Student: The target is a cupin, with this sequence: MKVNVDDISGTLVKDNETYVVFDNTTLNKLILSKTILYPEKSTTGHKHPGQEEIYHFVHGHGTIEVDALTQEVSPGSIVLINDGAFHRVHNVSSYENLVFVCIFDGKRDH

The starting design is a 65-residue minibinder: SEEEELEEIAEEIVDLAYEFGDSFFAESYAKSIEDFIASDKSFEEKREKLLRTREFMKKLVEKAR

Predicted complex (target, then binder):
Amino acid sequence: MKVNVDDISGTLVKDNETYVVFDNTTLNKLILSKTILYPEKSTTGHKHPGQEEIYHFVHGHGTIEVDALTQEVSPGSIVLINDGAFHRVHNVSSYENLVFVCIFDGKRDH
Amino acid sequence: SEEEELEEIAEEIVDLAYEFGDSFFAESYAKSIEDFIASDKSFEEKREKLLRTREFMKKLVEKAR
Repeated sequence: MKVNVDDISGTLVKDNETYVVFDNTTLNKLILSKTILYPEKSTTGHKHPGQEEIYHFVHGHGTIEVDALTQEVSPGSIVLINDGAFHRVHNVSSYENLVFVCIFDGKRDH
Repeated sequence: SEEEELEEIAEEIVDLAYEFGDSFFAESYAKSIEDFIASDKSFEEKREKLLRTREFMKKLVEKAR
């Protein structure tokens, strides 16, 4: 199965004033997720015990916190999140979305 | 001119982006800002959004020091 970033063929799992999230659950062990994070918004911040995550940024400019480290992200940035590491994404633009794809092992908790 | 004012704000943002991050981030952001300035949005919207973005970048640079 092939998908493109503009339509990952996923189910809408979150849609609020902060972001839109789609999950593609075709695979058994991995979930492919896409987030559109609105200008100036931030994700809640999570730890996912027993899960590793890969973030791939495809549009926009922002930062990601991974535990105590904050790093810049832009299109083409790839961030590896170890099992149990805290992570939170910030959109630092007032005029454009921050769009990223995530791959994680296991189930979406909420 | 209006265009000159927007370009001055943009230059400040890009300078802050070079201070905060690497050249890849800053050059990517510079291209995004250039495209936003060239869009068909009003001068007032462009100015407001770029000034707010500059404030975000200032805070990032201050926090990283």

How does it sit on the target?

Tutor: Every structure and effect here is a prediction, and none rests on measured binding. The binder meets a patch of target strands and loops. Binder F20, in helix 1, rests against target T63 and E72. From helix 2, F25, S28 and Y29 gather around target H61, while S32, I33 and F36 meet target Y95. Helix 3 reaches target E40, V92, S94 and Y95. We compare each mutant with the baseline, the best design so far.

Student: Binder Y29, in helix 2, touches target H61 and Y95 and hydrogen-bonds to H61 and the V92 backbone. What would you expect Y29I to do to binding?

Tutor: Strengthen it, by prediction, so Y29I enters the baseline. Isoleucine keeps contact with H61, and binder S32 and L50 now lie against Y95. The smaller side chain may let its neighbours close around that ring, outweighing the lost bond to V92.

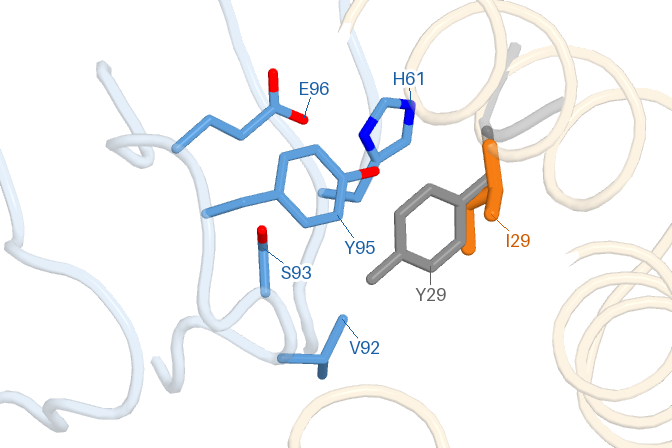
Y29I near target H61, V92 and Y95, with the old side chain gray, the new one orange and target residues blue. Only one of the repeated predictions is pictured each time, with dashes for its possible hydrogen bonds; some don't hold up in repeat predictions, and the text doesn't count them.

Student: That isoleucine leans on target H61. Does I29A hurt?

Tutor: Yes, predicted binding weakens. Alanine has a backbone hydrogen bond to H61 but no side-chain packing there, and binder S32 stops pressing on Y95. Position 29 seems to suit something between alanine and tyrosine in size.

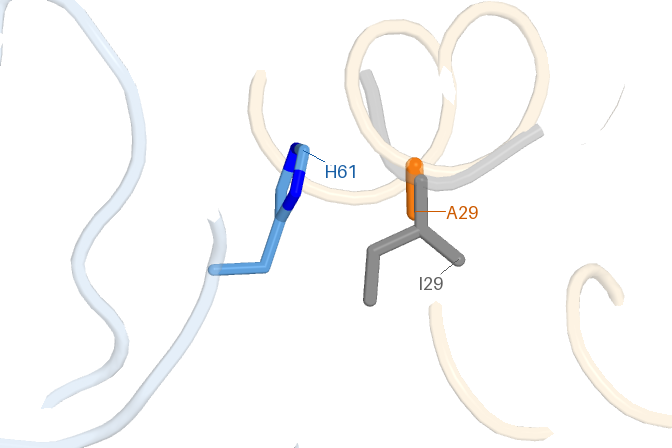
I29A beside target H61.

Student: Binder F36, in helix 2, lies against target Y95. I claim F36M is predicted to bind better than the baseline. Do you agree?

Tutor: No, it comes out far worse. Methionine still reaches Y95, and binder K49 gains a backbone hydrogen bond to target S94, but binder S32, I33 and L50 all lose their packing against Y95. The rigid ring may organize that whole cluster.

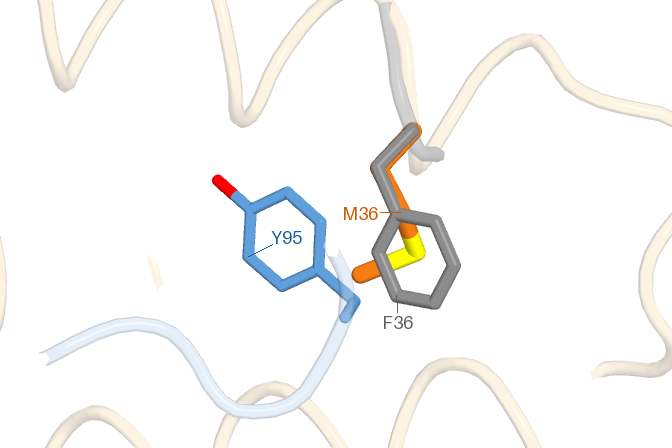
F36M beside target Y95.

Student: True or false: F36L, replacing the same ring next to target Y95, alters binding very little.

Tutor: False; predicted binding deteriorates sharply. The mutant cannot be placed reliably, so its contacts are unknown. Leucine is hydrophobic too, which suggests that shape matters here as well.

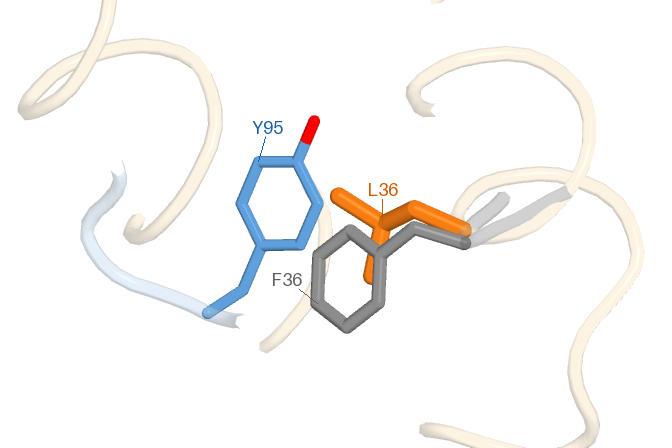
F36L beside target Y95.

Student: Binder G21, in the loop after helix 1, only grazes target E72. Is G21H likely to hurt the interaction?

Tutor: Yes, it is predicted to. Histidine finds no lasting contact, and binder S32 loses its packing against Y95. The contacts offer no clear cause, though the turn may need a backbone shape that glycine adopts easily.

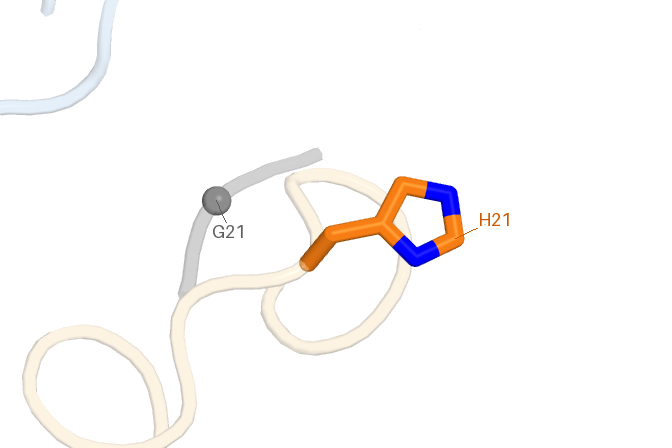
G21H, with the old binder laid onto the new pose and no target residue close enough to draw.

Student: Binder L50, in helix 3, touches target Y95. What should L50Y do?

Tutor: Weaken predicted binding greatly, leaving no dependable placement on the target. A bulky ring with a polar hydroxyl may not fit among the side chains already surrounding Y95.

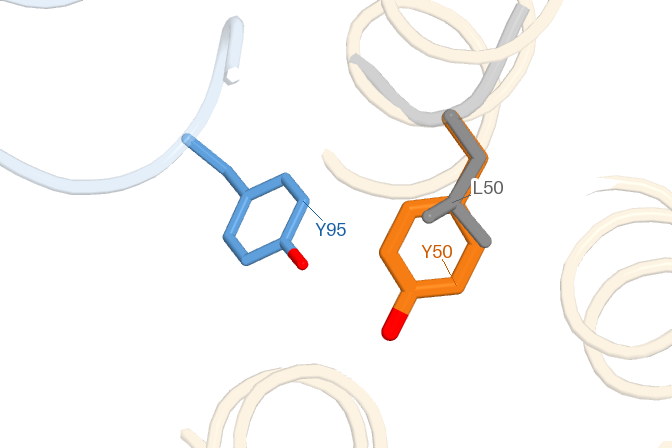
L50Y beside target Y95.

Student: Binder F56, also in helix 3, rests on target E40. Does F56K hurt?

Tutor: No, it is predicted to help, and F56K joins the baseline. Lysine lies along both E40 and V92. Its carbon chain can still pack, and a positive charge plausibly suits the acidic E40 better than a hydrophobic ring does, although no salt bridge from it appears.

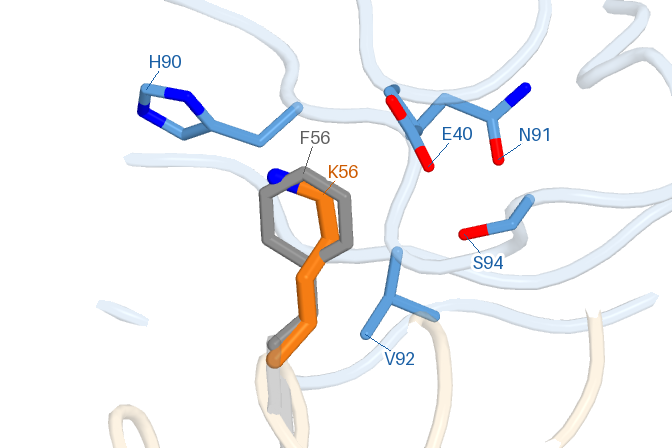
F56K near target E40, V92 and S94.

Student: Binder F20 covers target T63 and E72. Suppose I say F20Y improves on the baseline?

Tutor: The prediction disagrees: it is far worse, with no trustworthy binding position. The added hydroxyl could be awkward to accommodate, but there are no contacts to check that against.

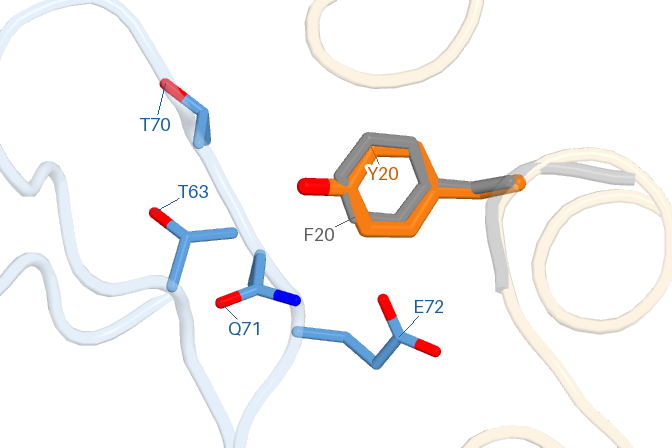
F20Y laid onto the earlier design's pose, near target T63, T70, Q71 and E72.

Student: Binder F25, in helix 2, touches target H61, E72 and V73. True or false: F25M makes little difference.

Tutor: False; computed binding falls steeply, and the placement becomes uncertain. A broad, flat ring probably spans that patch in a way a slender, flexible chain cannot.

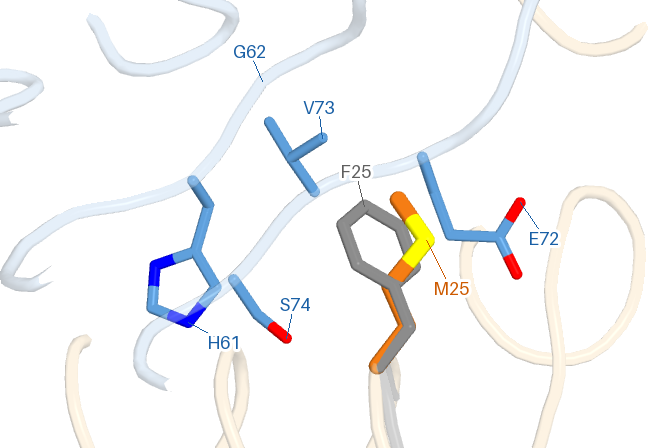
F25M laid onto the earlier design's pose, near target H61, E72 and V73.

Student: Back at binder F36, against target Y95, is F36I likely to do harm?

Tutor: Yes, a great deal in the prediction, and no reliable complex emerges. Like leucine, isoleucine lacks the reach and flat face of phenylalanine, which may be why it fares badly.

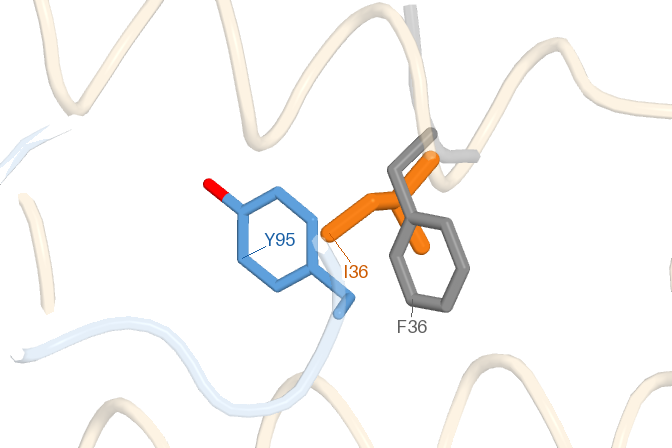
F36I laid onto the earlier design's pose, beside target Y95.

Student: Binder F24, in helix 2, has no consistent contact with the target. What do you expect from F24R?

Tutor: Stronger predicted binding, so the baseline now carries Y29I/F56K/F24R. Arginine makes no consistent contact either, so the contacts do not explain the gain. Replacing a possibly exposed hydrophobic ring with a charged group might favor the binder's own fold.

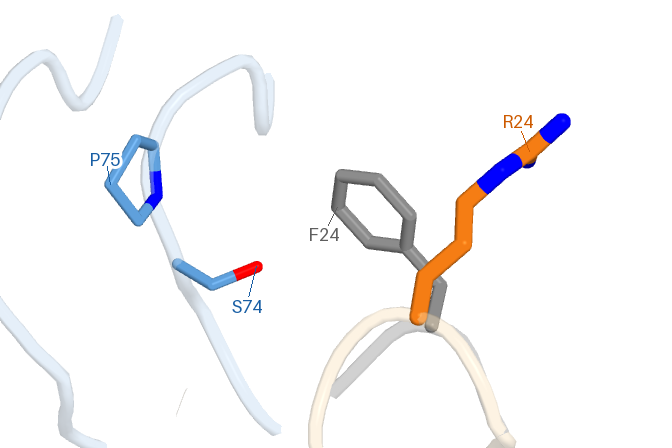
F24R near target S74 and P75.

Student: On this baseline, binder F20 still meets target T63 and E72. Does F20Y hurt now?

Tutor: No, predicted binding is essentially unchanged, and we keep phenylalanine. Tyrosine rests against the same residues, so the hydroxyl can fit after all. Only F24R separates this mutant from the earlier F20Y, and the contacts do not show why they differ. That earlier loss may reflect the surrounding sequence or an unsteady prediction.

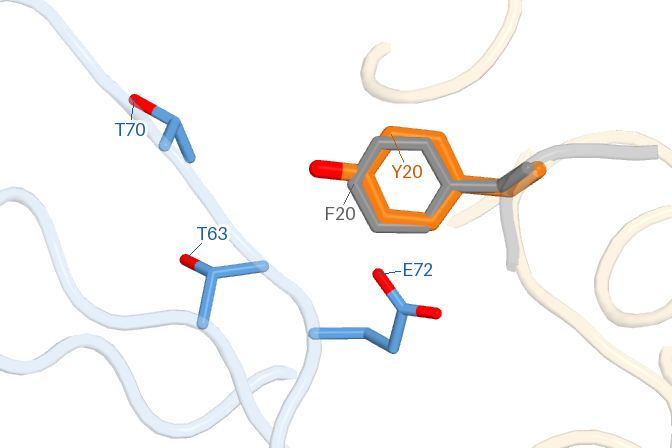
F20Y near target T63, T70 and E72.

Student: Then take F36I on this baseline too, again replacing the ring against target Y95. My claim is that it binds better in the prediction.

Tutor: I disagree; it is again far worse. This time isoleucine touches Y95, as does binder T53, and binder K49 gains a backbone hydrogen bond to S94. Extra contacts apparently do not make up for losing the fit between aromatic rings.

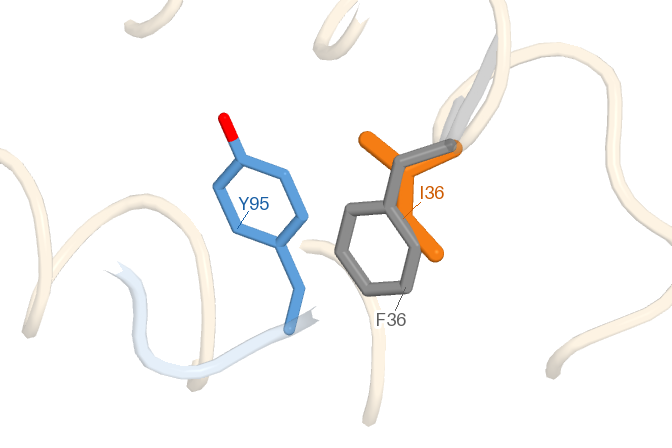
F36I beside target Y95.

Student: Binder I33, in helix 2, also sits against target Y95. True or false: I33Y leaves binding much as it is.

Tutor: False; predicted binding is much weaker. Tyrosine keeps contact with Y95 and binder K49 gains that bond to S94, but binder S28 loses a hydrogen bond to H61 and binder L60 leaves V92. The larger side chain may shift the binder across the site.

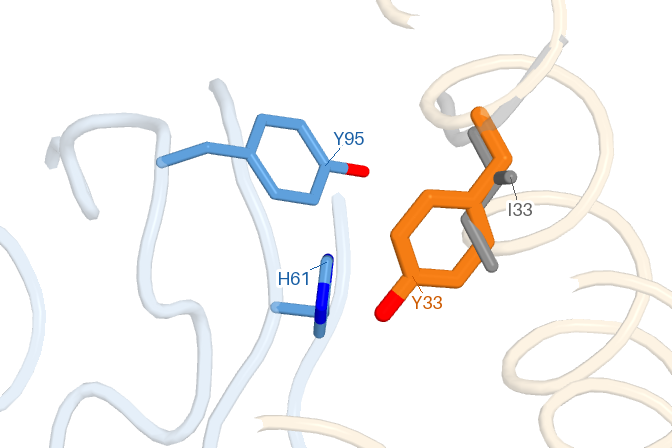
I33Y near target H61 and Y95.

Student: Binder E34, next along the helix, has no steady partner on the target. Is E34Q likely to hurt?

Tutor: No, the predicted interaction stays about the same, and E34 remains. Glutamine also stays clear of the target, so the charge here probably matters little.

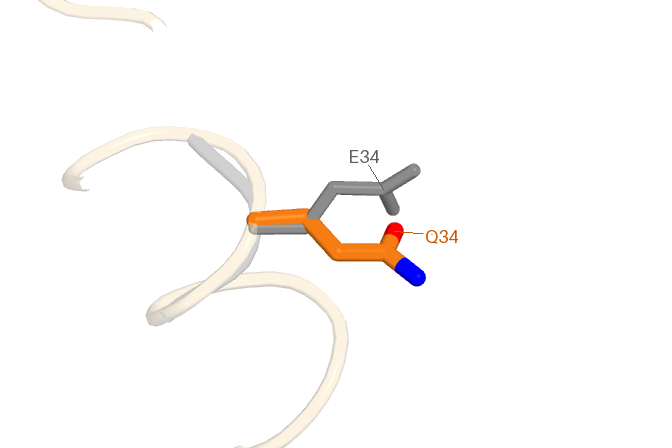
E34Q, with no target residue close enough to draw.

Student: What would I33W do, in place of the isoleucine touching target Y95?

Tutor: Weaken predicted binding severely. Tryptophan only brushes Y95, and binder L50 loses its contact there, although K49 again gains the bond to S94. Together with I33Y, this suggests there is too little room for a large ring.

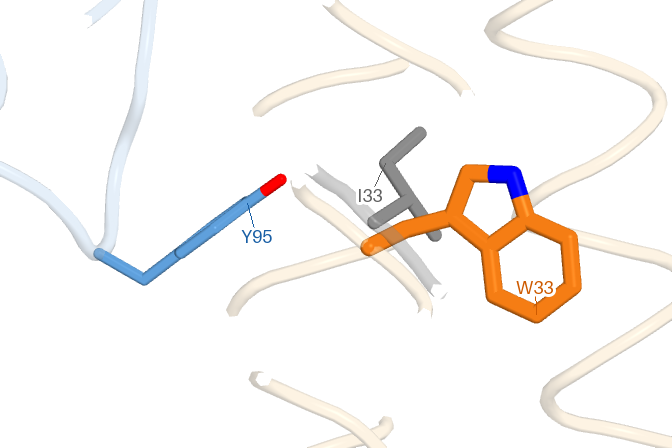
I33W beside target Y95.

Student: Does F36E hurt, putting an acid where the binder's ring meets target Y95?

Tutor: Yes, predicted binding drops heavily. Glutamate still touches Y95, so the contacts alone do not explain it. It probably pays both for losing the aromatic face and for bringing a charge into a hydrophobic cluster.

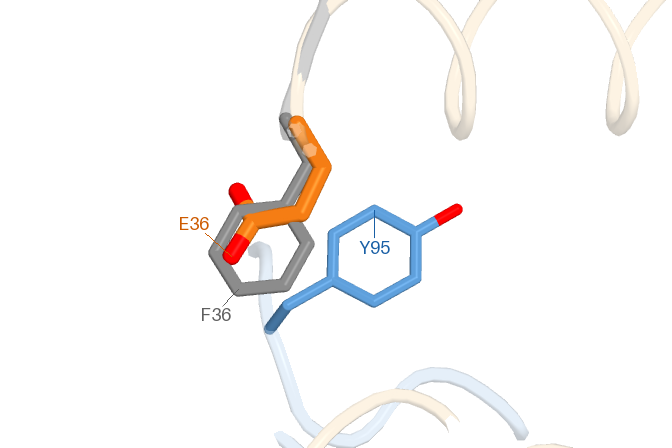
F36E beside target Y95.

Student: Binder D22, in the loop after helix 1, sits close to the like charge of target E72. I claim D22E gives better predicted binding. Agree or disagree?

Tutor: Disagree; it is about equal, so D22 stays. The mutant has a backbone hydrogen bond to E72, but the negative charges remain close, and any repulsion presumably persists.

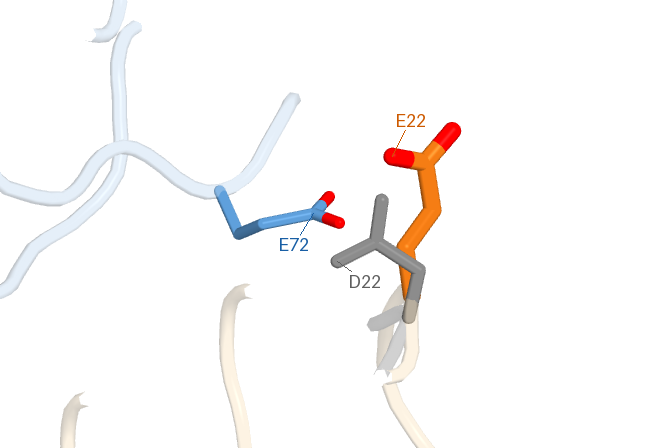
D22E beside target E72.

Student: Which design is best overall?

Tutor: The one carrying F24R/Y29I/F56K. It is predicted to bind far better than the start, and its interface is modelled with confidence.

Its sequence is: SEEEELEEIAEEIVDLAYEFGDSRFAESIAKSIEDFIASDKSFEEKREKLLRTREKMKKLVEKAR

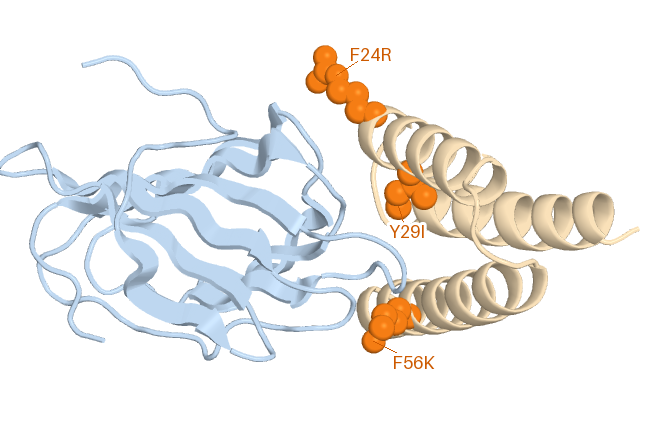
The whole final complex, with the target pale blue, the binder pale orange and the side chains that differ from the start as orange spheres.

Student: So what does this target want from a binder?

Tutor: The predictions favor a close hydrophobic fit around target Y95, made by binder F36, I33 and L50, with K49 alongside. Position 36 wants phenylalanine, since methionine, leucine, isoleucine and glutamate all fare far worse. Positions 33 and 50 favor their compact aliphatic side chains over the large rings tried.

Around target H61, the predictions favor phenylalanine at binder 25 and the medium-sized isoleucine at 29. Over target T63 and E72, phenylalanine at 20 is the safer choice, as tyrosine at best matches it. Near target E40, lysine at 56 beats phenylalanine, and binder R52 supplies a salt bridge. The best design also keeps hydrogen bonds from binder S28 to H61, S32 to Y95 and E96, and T53 to the S94 backbone, though these positions are untested.

At the margins, the predictions favor glycine at binder 21 and arginine at 24, while conservative changes at 22 and 34 matter little. Above all, avoid removing the rings at 25 and 36 or crowding target Y95 with bulkier side chains at 33 and 50.